# Antibody mutations at a mixed polar and hydrophobic site on an immunity protein

The site on this bacterial Immunity protein 35 domain-containing protein poses a mixed chemical problem. Hydrophobic side chains lie beside charged residues and exposed backbone, so an antibody Fv must cover the nonpolar surface while compensating for the water it displaces from polar groups. All structures and binding changes described here are computed, and none is confirmed by measurement.

Target sequence: MAEIASTETVLEGRWLSSGGTVHADDVALRIQRLIDHHLKFVASRDGGWAKLYRDPVDGRFWELSYPMSEMHGGGPPRLESISAAILRTRYGNAEV

Starting Fv: VH: QITLKESGPTLVKPTQTLTLTCTFSGFSLSTSKEGVSWIRQPPGKALEWLASISLEVLKLYNPSLKSRLTVTKDTSKNQVVLTMTNMDPVDTATYYCARDYLFAFDYWGQGTLVTVSS VL: DIQMTQSPSSLSTSVGDRVTITCRASQDIRKNLAWYQQKPGKAPKLLIYDASNLQSGVASRFSGSGSGTDFTFTISSLQPEDVATYFCQQDVNYPLTFGQGTKLEIK

The predicted pose of the binder on its target:
């Protein structure tokens, strides 16, 4: 089974509020599992706030970012498949 | 049939710039699964990864050598070029190019020995 | 950087013997490990990827196992053509790194 479907291009986590507490939603938890057990780390940028990964099944590149980084714990994660054009723009000076 | 071959000078003087060309056939760098990497091996020592190029645009360099390395793809040819500046006798090694297929190096060139001496 | 340490550094054994070479990673690399064979004066040849998957065209006497930090490469019955140096390589993180090699000889 593919861990990420070929039609998926973005996974956007959210924090949920219930009873005065904040929790990761299912997508945020899935992003963490993919980072920990499936995706291969390639490079980082922005002082480590953006990280580039590669899916070993289909070779797609995925960027992990935190669009609401001002929130506690850096906010919910976002994982986005990025194209060659975006790789050129964002990772021209990538740190390994 | 997939093949790779390294070409360039075999003798370089200290401080000079080394330029090596990897000519390959049987695959392209336009797919997300395939790349070309440069790896070197000093005589009797371990292999050392130098640089990779994927999707013709993503270039990754060994951080210990990054300031000295440049990898480029010739858009009109199946060739990848490695440039390494400020060569030193410790850089004497056999230099290989290899196909990177999802992080494994499944096809290798025969290698070219580059000797750095005055 | 992830350090790859092989053991033993050299090994001499007889045709038909079972050969075992180990590789230890300095941190958890899951199953992201490859094994290569290199004969004198030749380029490395990929034998095993993802710790245990045999590359196409490679003899079935070669096998690999392990996960995490400890990995094993096995030749079930040594053949004369297996005289070579063997290297492990982690492919989980850049920079990609190799073990120092194990030189295999026949008594």
């Amino acid at each position: 089974m593919a861990e990420i479907a070929s039609t998926e291009t973005v996974l956007e986590g959210r924090w949920l509020s219930s009873g005065g507490t904040v929790h990761a939603d299912d997508v945020a938890l899935r992003i963490q599992r993919l980072i920990d057990h499936h995706l291969k780390f390639v490079a980082s940028r922005d002082g480590g706030w953006a990280k580039l990964y590669r899916d070993p099944v289909d070779g797609r590149f995925w960027e992990l970012s935190y669009p609401m980084s001002e929130m506690h714990g850096g906010g919910p994660p976002r994982l986005e498949s990025i194209s060659a054009a975006i790789l050129r723009t964002r990772y021209g000076n990538a740190e390994v | 049939q997939i093949t790779l071959k390294e070409s360039g000078p075999t003798l370089v003087k200290p401080t000079q710039t080394l330029t090596l060309t990897c000519t390959f056939s049987g695959f392209s760098l336009s797919t997300s699964k395939e790349g070309v990497s440069w790896i070197r091996q000093p005589p009797g020592k371990a292999l050392e990864w130098l640089a990779s190029i994927s999707l013709e645009v993503l270039k990754l360099y060994n951080p210990s050598l990054k300031s000295r390395l440049t990898v480029t793809k010739d858009t009109s040819k199946n060739q990848v070029v490695l440039t390494m500046t400020n060569m030193d006798p410790v850089d004497t090694a056999t230099y290989y190019c290899a196909r990177d297929y999802l992080f494994a190096f499944d096809y290798w060139g025969q290698g070219t020995l580059v000797t750095v001496s005055s | 950087d992830i350090q790859m340490t092989q053991s033993p550094s050299s090994l001499s054994t007889s045709v038909g013997d079972r050969v075992t070479i180990t590789c230890r990673a300095s941190q958890d690399i899951r199953k992201n490990l490859a094994w290569y064979q290199q004969k004198p004066g030749k380029a490395p040849k990929l034998l095993i990827y993802d710790a245990s998957n045999l590359q196409s065209g490679v003899a079935s006497r070669f096998s690999g196992s392990g996960s995490g930090t400890d990995f094993t490469f096995t030749i079930s019955s040594l053949q004369p053509e297996d005289v070579a140096t063997y290297f492990c390589q982690q492919d989980v993180n850049y920079p990609l790194t190799f073990g120092q090699g194990t030189k295999l000889e026949i008594k």

Numbering is sequential along each chain rather than by an antibody scheme, and antibody residues are marked heavy or light.

## Heavy L58I

Heavy L58I, in CDR-H2, is predicted to be strongly deleterious relative to the starting design and is set aside. The leucine rests against target L52, F61 and L87, a hydrophobic patch where strands meet a helix. The candidate cannot be placed reliably, so its contacts are unknown. Isoleucine is similarly nonpolar but branches closer to the backbone, which suggests that shape matters here.

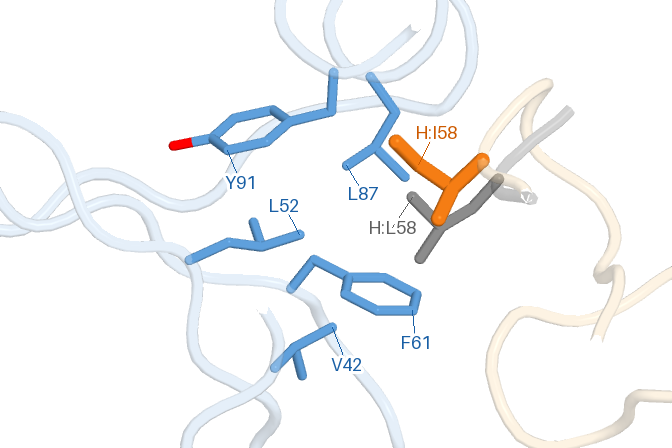
Heavy L58I is overlaid on the earlier pose near target L52, F61 and L87, with the old side chain gray, the new one orange and target residues blue. Only one of the repeated predictions is pictured each time, with dashes for its possible hydrogen bonds; the text follows the consensus of the predictions, so the two can differ.

## Heavy L58P

Heavy L58P gives a large predicted loss, so the starting design stays. Again, no dependable bound structure emerges. Proline probably cannot reach across target L52, F61 and L87 as leucine does, and its ring may also distort the loop backbone.

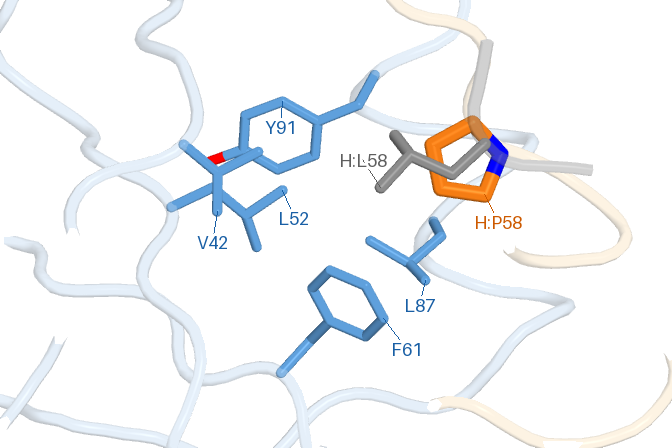
Heavy L58P is overlaid on the earlier pose near target L52, F61 and L87.

## Heavy S54L

Heavy S54L, in CDR-H2, gives a large predicted gain and becomes the best design so far. Serine only grazes target F61, whereas leucine lies against the ring, plausibly burying more nonpolar surface. Elsewhere, heavy L102 gains contact with target R54, heavy F103 meets target V42, and light Y94 forms a backbone-to-backbone hydrogen bond with target F41. Part of the benefit may therefore come from closer seating of both chains.

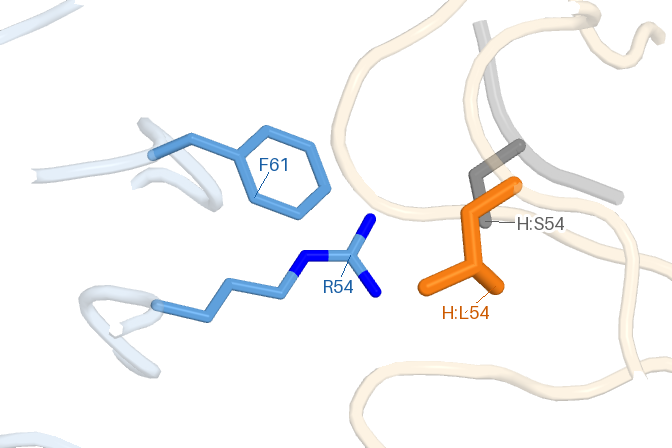
Heavy S54L is shown with target R54 and F61.

## Light D91N

Light D91N, in CDR-L3, is predicted to be neutral and is not kept. The salt bridge to target K40 becomes a hydrogen bond, while the bond from the antibody backbone persists. Light N32 gains packing against K40, but heavy L102 loses its contact with target R54 and light R30 its bond to the target I35 backbone. An uncharged polar partner appears sufficient for this lysine.

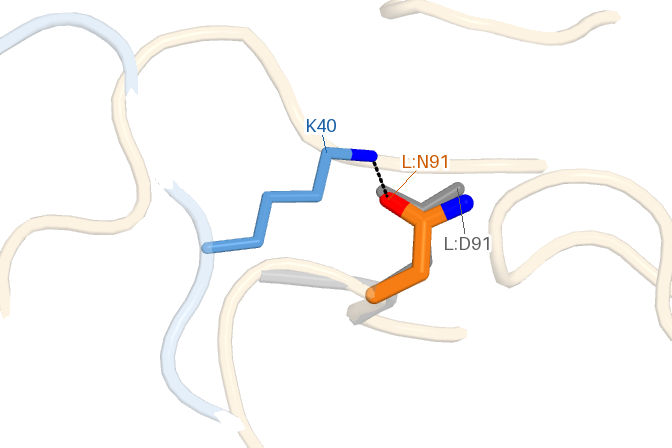
Light D91N is shown with target K40.

## Heavy F103Y

Heavy F103Y, in CDR-H3, leaves predicted binding about the same, and phenylalanine stays. The original ring touches target K40, V42 and R54. Tyrosine exchanges the V42 contact for one with target F41 and hydrogen-bonds to the backbone of K40 and F41. These bonds may only repay the cost of removing water from the hydroxyl.

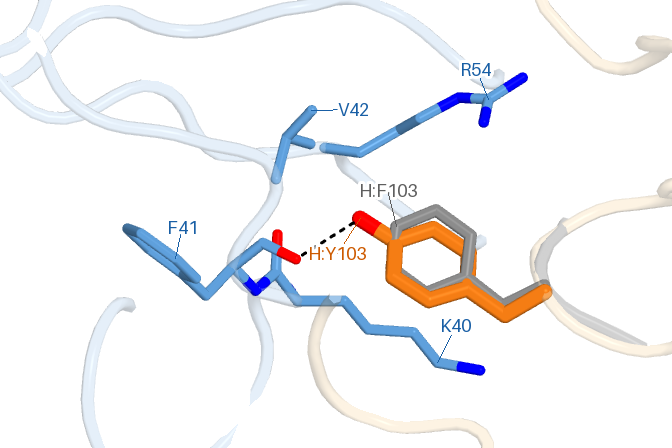
Heavy F103Y is shown with target K40, F41, V42 and R54.

## Heavy L55G

Heavy L55G, in CDR-H2, is predicted to be deleterious and is dropped. Leucine spans target F61 and A84, while glycine holds no lasting contact. Heavy V57 picks up target L87, but heavy S32 loses contacts with target D58 and G59, and light N93 loses its bond to the target F41 backbone. Reduced coverage of the hydrophobic patch is a likely cause.

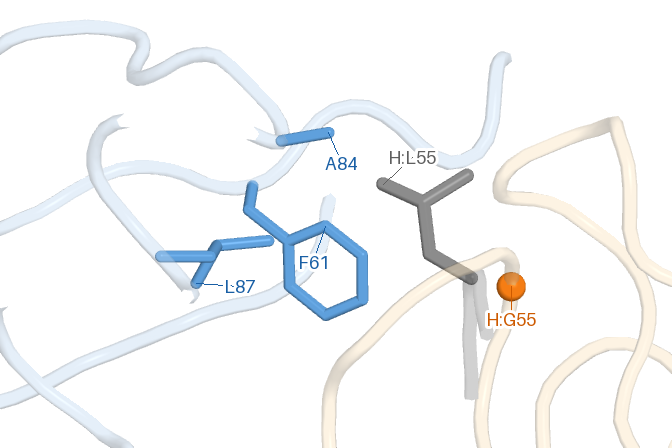
Heavy L55G is shown with target F61, A84 and L87.

## Heavy S32E

The prediction for heavy S32E, in CDR-H1, is neutral, and serine is retained. Glutamate gives up a hydrogen bond to the target D58 backbone, stays against target G59 and reaches target R60 without forming a salt bridge. The bond from its own backbone to target R54 survives, which may explain the tolerance.

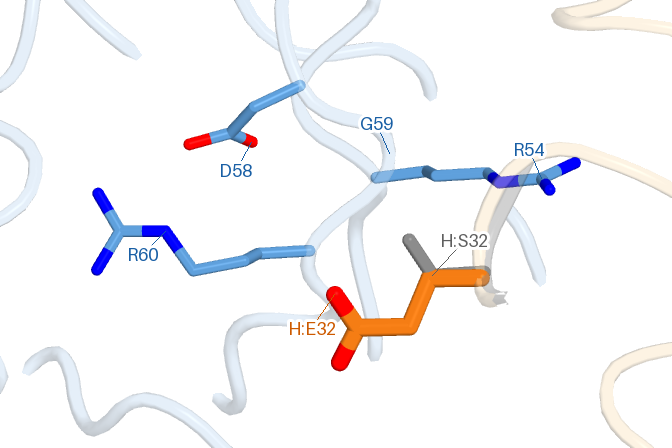
Heavy S32E is shown with target R54, D58, G59 and R60.

## Light N93S

Light N93S, in CDR-L3, is predicted to be beneficial and joins heavy S54L in the best design so far. Asparagine both touches target F41 and hydrogen-bonds to its backbone, and serine keeps only the packing. The contacts alone do not explain the gain, although a smaller polar side chain may fit more easily beside the target strand.

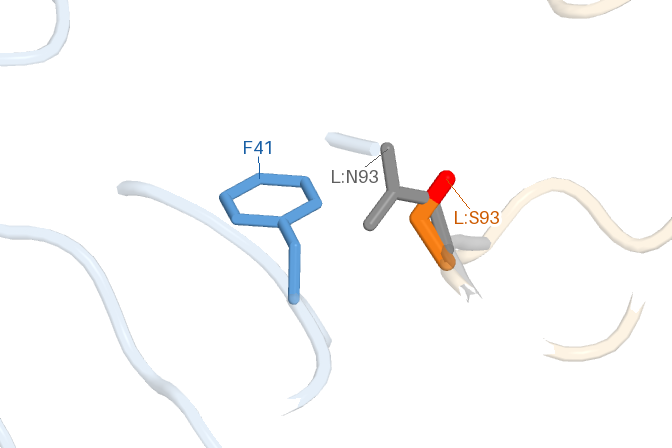
Light N93S is shown with target F41.

## Light S93L

With light S93L, the candidate shows a large predicted loss and is discarded. Leucine still touches target F41, but light V92 and Y94 lose their backbone-to-backbone hydrogen bonds with that residue. Heavy K33 also loses its bond to the target V57 backbone, while light N32 gains packing against target K40. The bulkier side chain probably pushes CDR-L3 out of alignment with the strand.

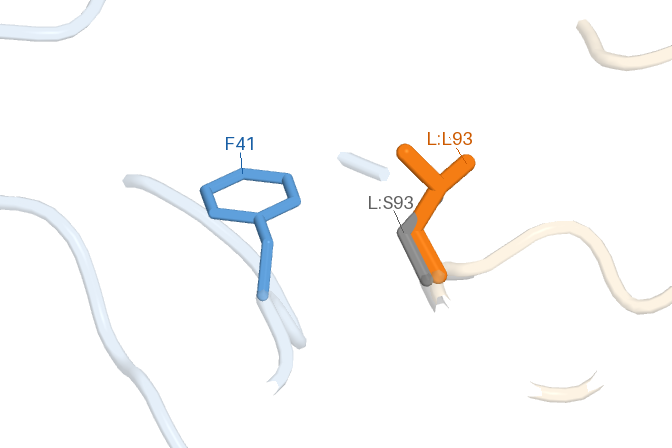
Light S93L is shown with target F41.

## Light S93D

Light S93D is predicted to be deleterious, so serine stays. Aspartate keeps the contact with target F41 and adds a hydrogen bond to its backbone. Heavy S32 gains contact with target F61 but loses its bond to target D58, and light R30 loses its bond to target I35. Aspartate and asparagine both bond to F41 yet rank below serine, suggesting that compactness matters more than this bond.

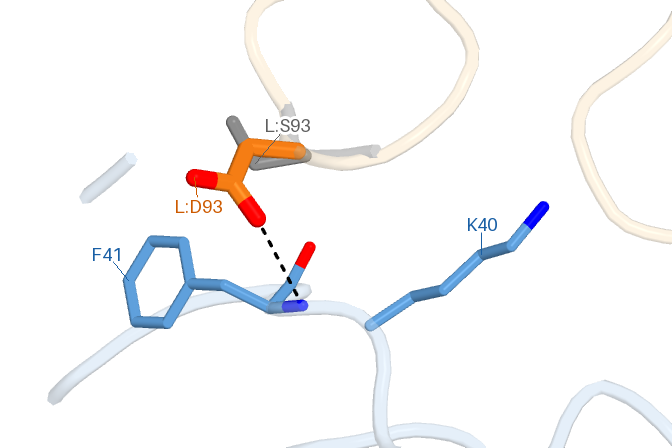
Light S93D is shown with target K40 and F41.

## Heavy F103Y with light S93

Heavy F103Y, now made in the design carrying light S93, is predicted to be neutral and is not adopted. As before, tyrosine bonds to the backbone of target K40 and F41 and trades contact with target V42 for F41. The change in the light chain does not appear to make the hydroxyl more useful.

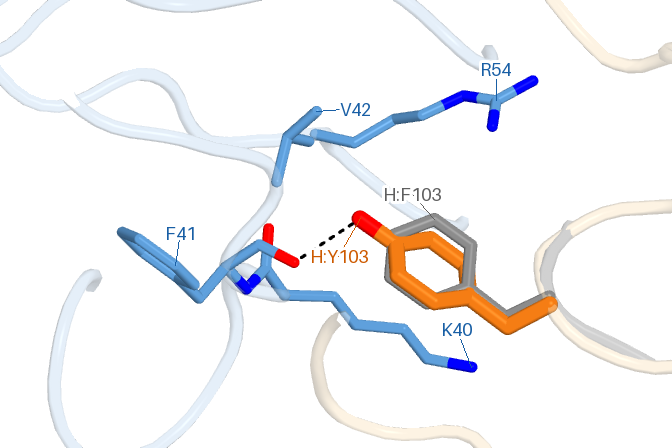
Heavy F103Y is shown beside target K40, F41, V42 and R54.

## Light R30K

Light R30K, in CDR-L1, produces a large predicted loss and is rejected. Arginine hydrogen-bonds to the backbone of target I35, D36 and L39, around the end of a helix, and leans on target H37. Lysine keeps only the D36 bond. The backbone pairing of light V92 and Y94 with target F41 also disappears, as does the bond from heavy K33 to target V57. Positive charge alone seems insufficient, probably because arginine's broad guanidinium group can bridge carbonyls that lysine's amine cannot reach together.

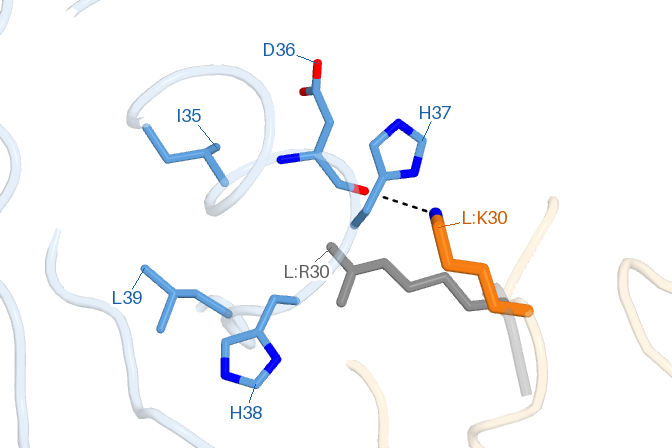
Light R30K is shown with target I35, D36, H37, H38 and L39.

## Heavy F103G

Heavy F103G yields a predicted gain and is carried into the best design so far. Removing the ring gives up packing against target K40 and V42 and leaves only a marginal contact with target R54. Heavy S32 now meets target F61, heavy K33 meets target G59, and light R30 meets target H38. Hydrogen bonds from heavy S32 to target D58 and from light N32 to target K40 are lost. Either aromatic ring may keep the surrounding loops from settling onto the target, a restriction that glycine would relieve.

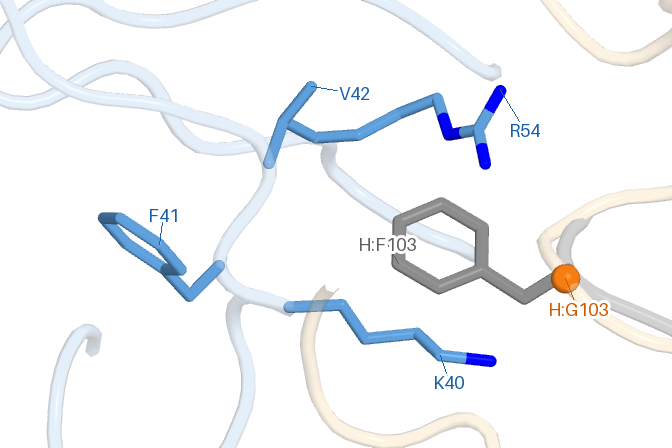
Heavy F103G is shown with target K40, F41, V42 and R54.

## Heavy S32G

Heavy S32G makes no appreciable difference to predicted binding and is not kept. Glycine loses serine's hydrogen bond to target G59 and its packing against G59 and F61, and heavy K33 also loses contact with G59. The backbone bond to target R54 remains. Serine, glutamate and glycine all make that bond, so this position probably contributes mainly through its backbone.

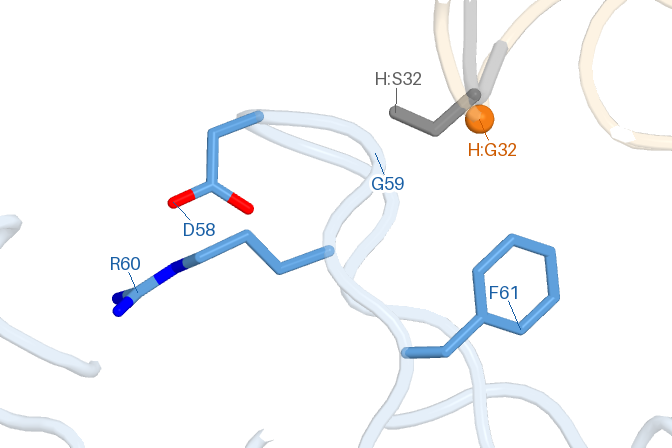
Heavy S32G is shown with target D58, G59, R60 and F61.

## Light V92W

Light V92W, in CDR-L3, is predicted to be neutral, and valine stays. Tryptophan preserves the backbone pairing with target F41 and adds contact along target D36 through K40. Meanwhile, light R30 gains a hydrogen bond to target H37 but loses its bonds to the backbone of target I35 and H38, along with its packing against H38. The added surface may be offset by this disturbance of the arginine.

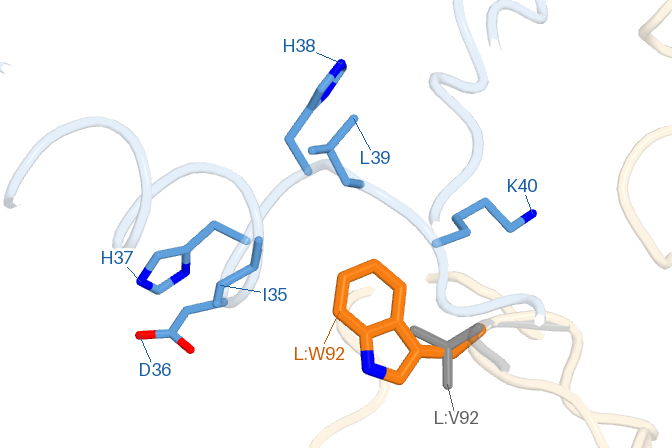
Light V92W is shown with target I35 through K40.

## Heavy L102I

Predicted binding is essentially unchanged by heavy L102I, in CDR-H3, so leucine is retained. Both residues bond through their backbone to target K40 and rest against target R54 and P56. Isoleucine and light N32 add packing against K40, while heavy K33 loses contact with target G59. This position seems to accommodate either branching pattern.

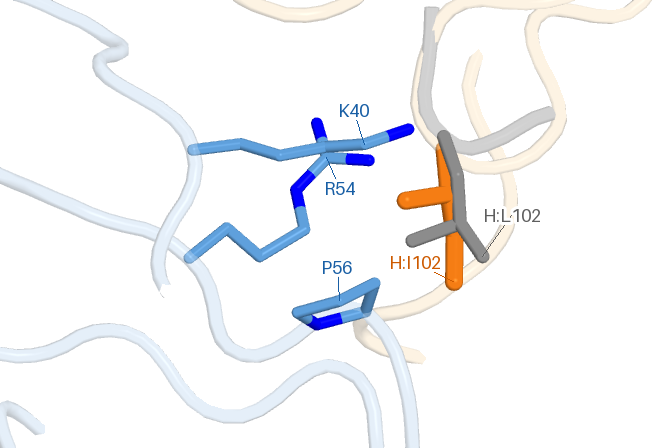
Heavy L102I is shown with target K40, R54 and P56.

## Heavy L60N

Heavy L60N, in CDR-H2, is predicted to be strongly deleterious and is not carried forward. Leucine covers target V42 and V96, whereas the candidate's placement is too uncertain to assign contacts. A polar amide is presumably a poor partner for valine side chains, which offer no hydrogen bonds to replace those it makes with water.

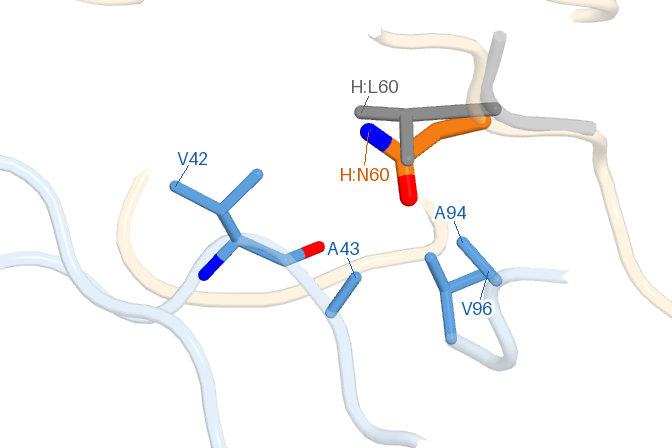
Heavy L60N is overlaid on the earlier pose near target V42, A43, A94 and V96.

## The final design and what the site favors

The best design overall combines heavy S54L, light N93S and heavy F103G. It shows a large predicted gain over the start, and its interface is modelled with confidence.

Final Fv: VH: QITLKESGPTLVKPTQTLTLTCTFSGFSLSTSKEGVSWIRQPPGKALEWLASILLEVLKLYNPSLKSRLTVTKDTSKNQVVLTMTNMDPVDTATYYCARDYLGAFDYWGQGTLVTVSS VL: DIQMTQSPSSLSTSVGDRVTITCRASQDIRKNLAWYQQKPGKAPKLLIYDASNLQSGVASRFSGSGSGTDFTFTISSLQPEDVATYFCQQDVSYPLTFGQGTKLEIK

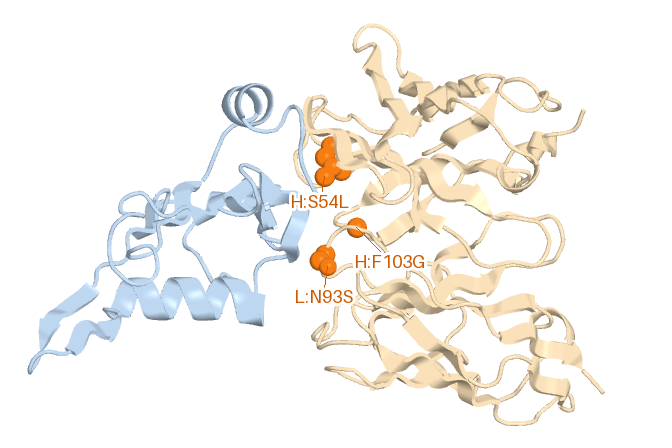
The final complex shows the target in pale blue, the antibody in pale orange and side chains that differ from the start as orange spheres.

The predictions favor a hydrophobic CDR-H2, with leucines at heavy 54, 55 and 58 around target F61 and another at heavy 60 over target V42 and V96. On the polar side, they favor arginine at light 30 against the backbone of target I35 to L39. A small serine is preferred at light 93, between the residues whose backbones pair with target F41, and either aspartate or asparagine at light 91 serves target K40. Glycine is favored over an aromatic ring at heavy 103, while heavy 32, heavy 102 and light 92 tolerate the substitutions tried.

The predictions argue against isoleucine or proline at heavy 58, glycine at heavy 55, asparagine at heavy 60, lysine at light 30 and larger side chains at light 93. Extra hydrogen bonds or contact area do not by themselves bring a predicted gain at this site, so each mutation is best judged together with its effect on the neighboring loops.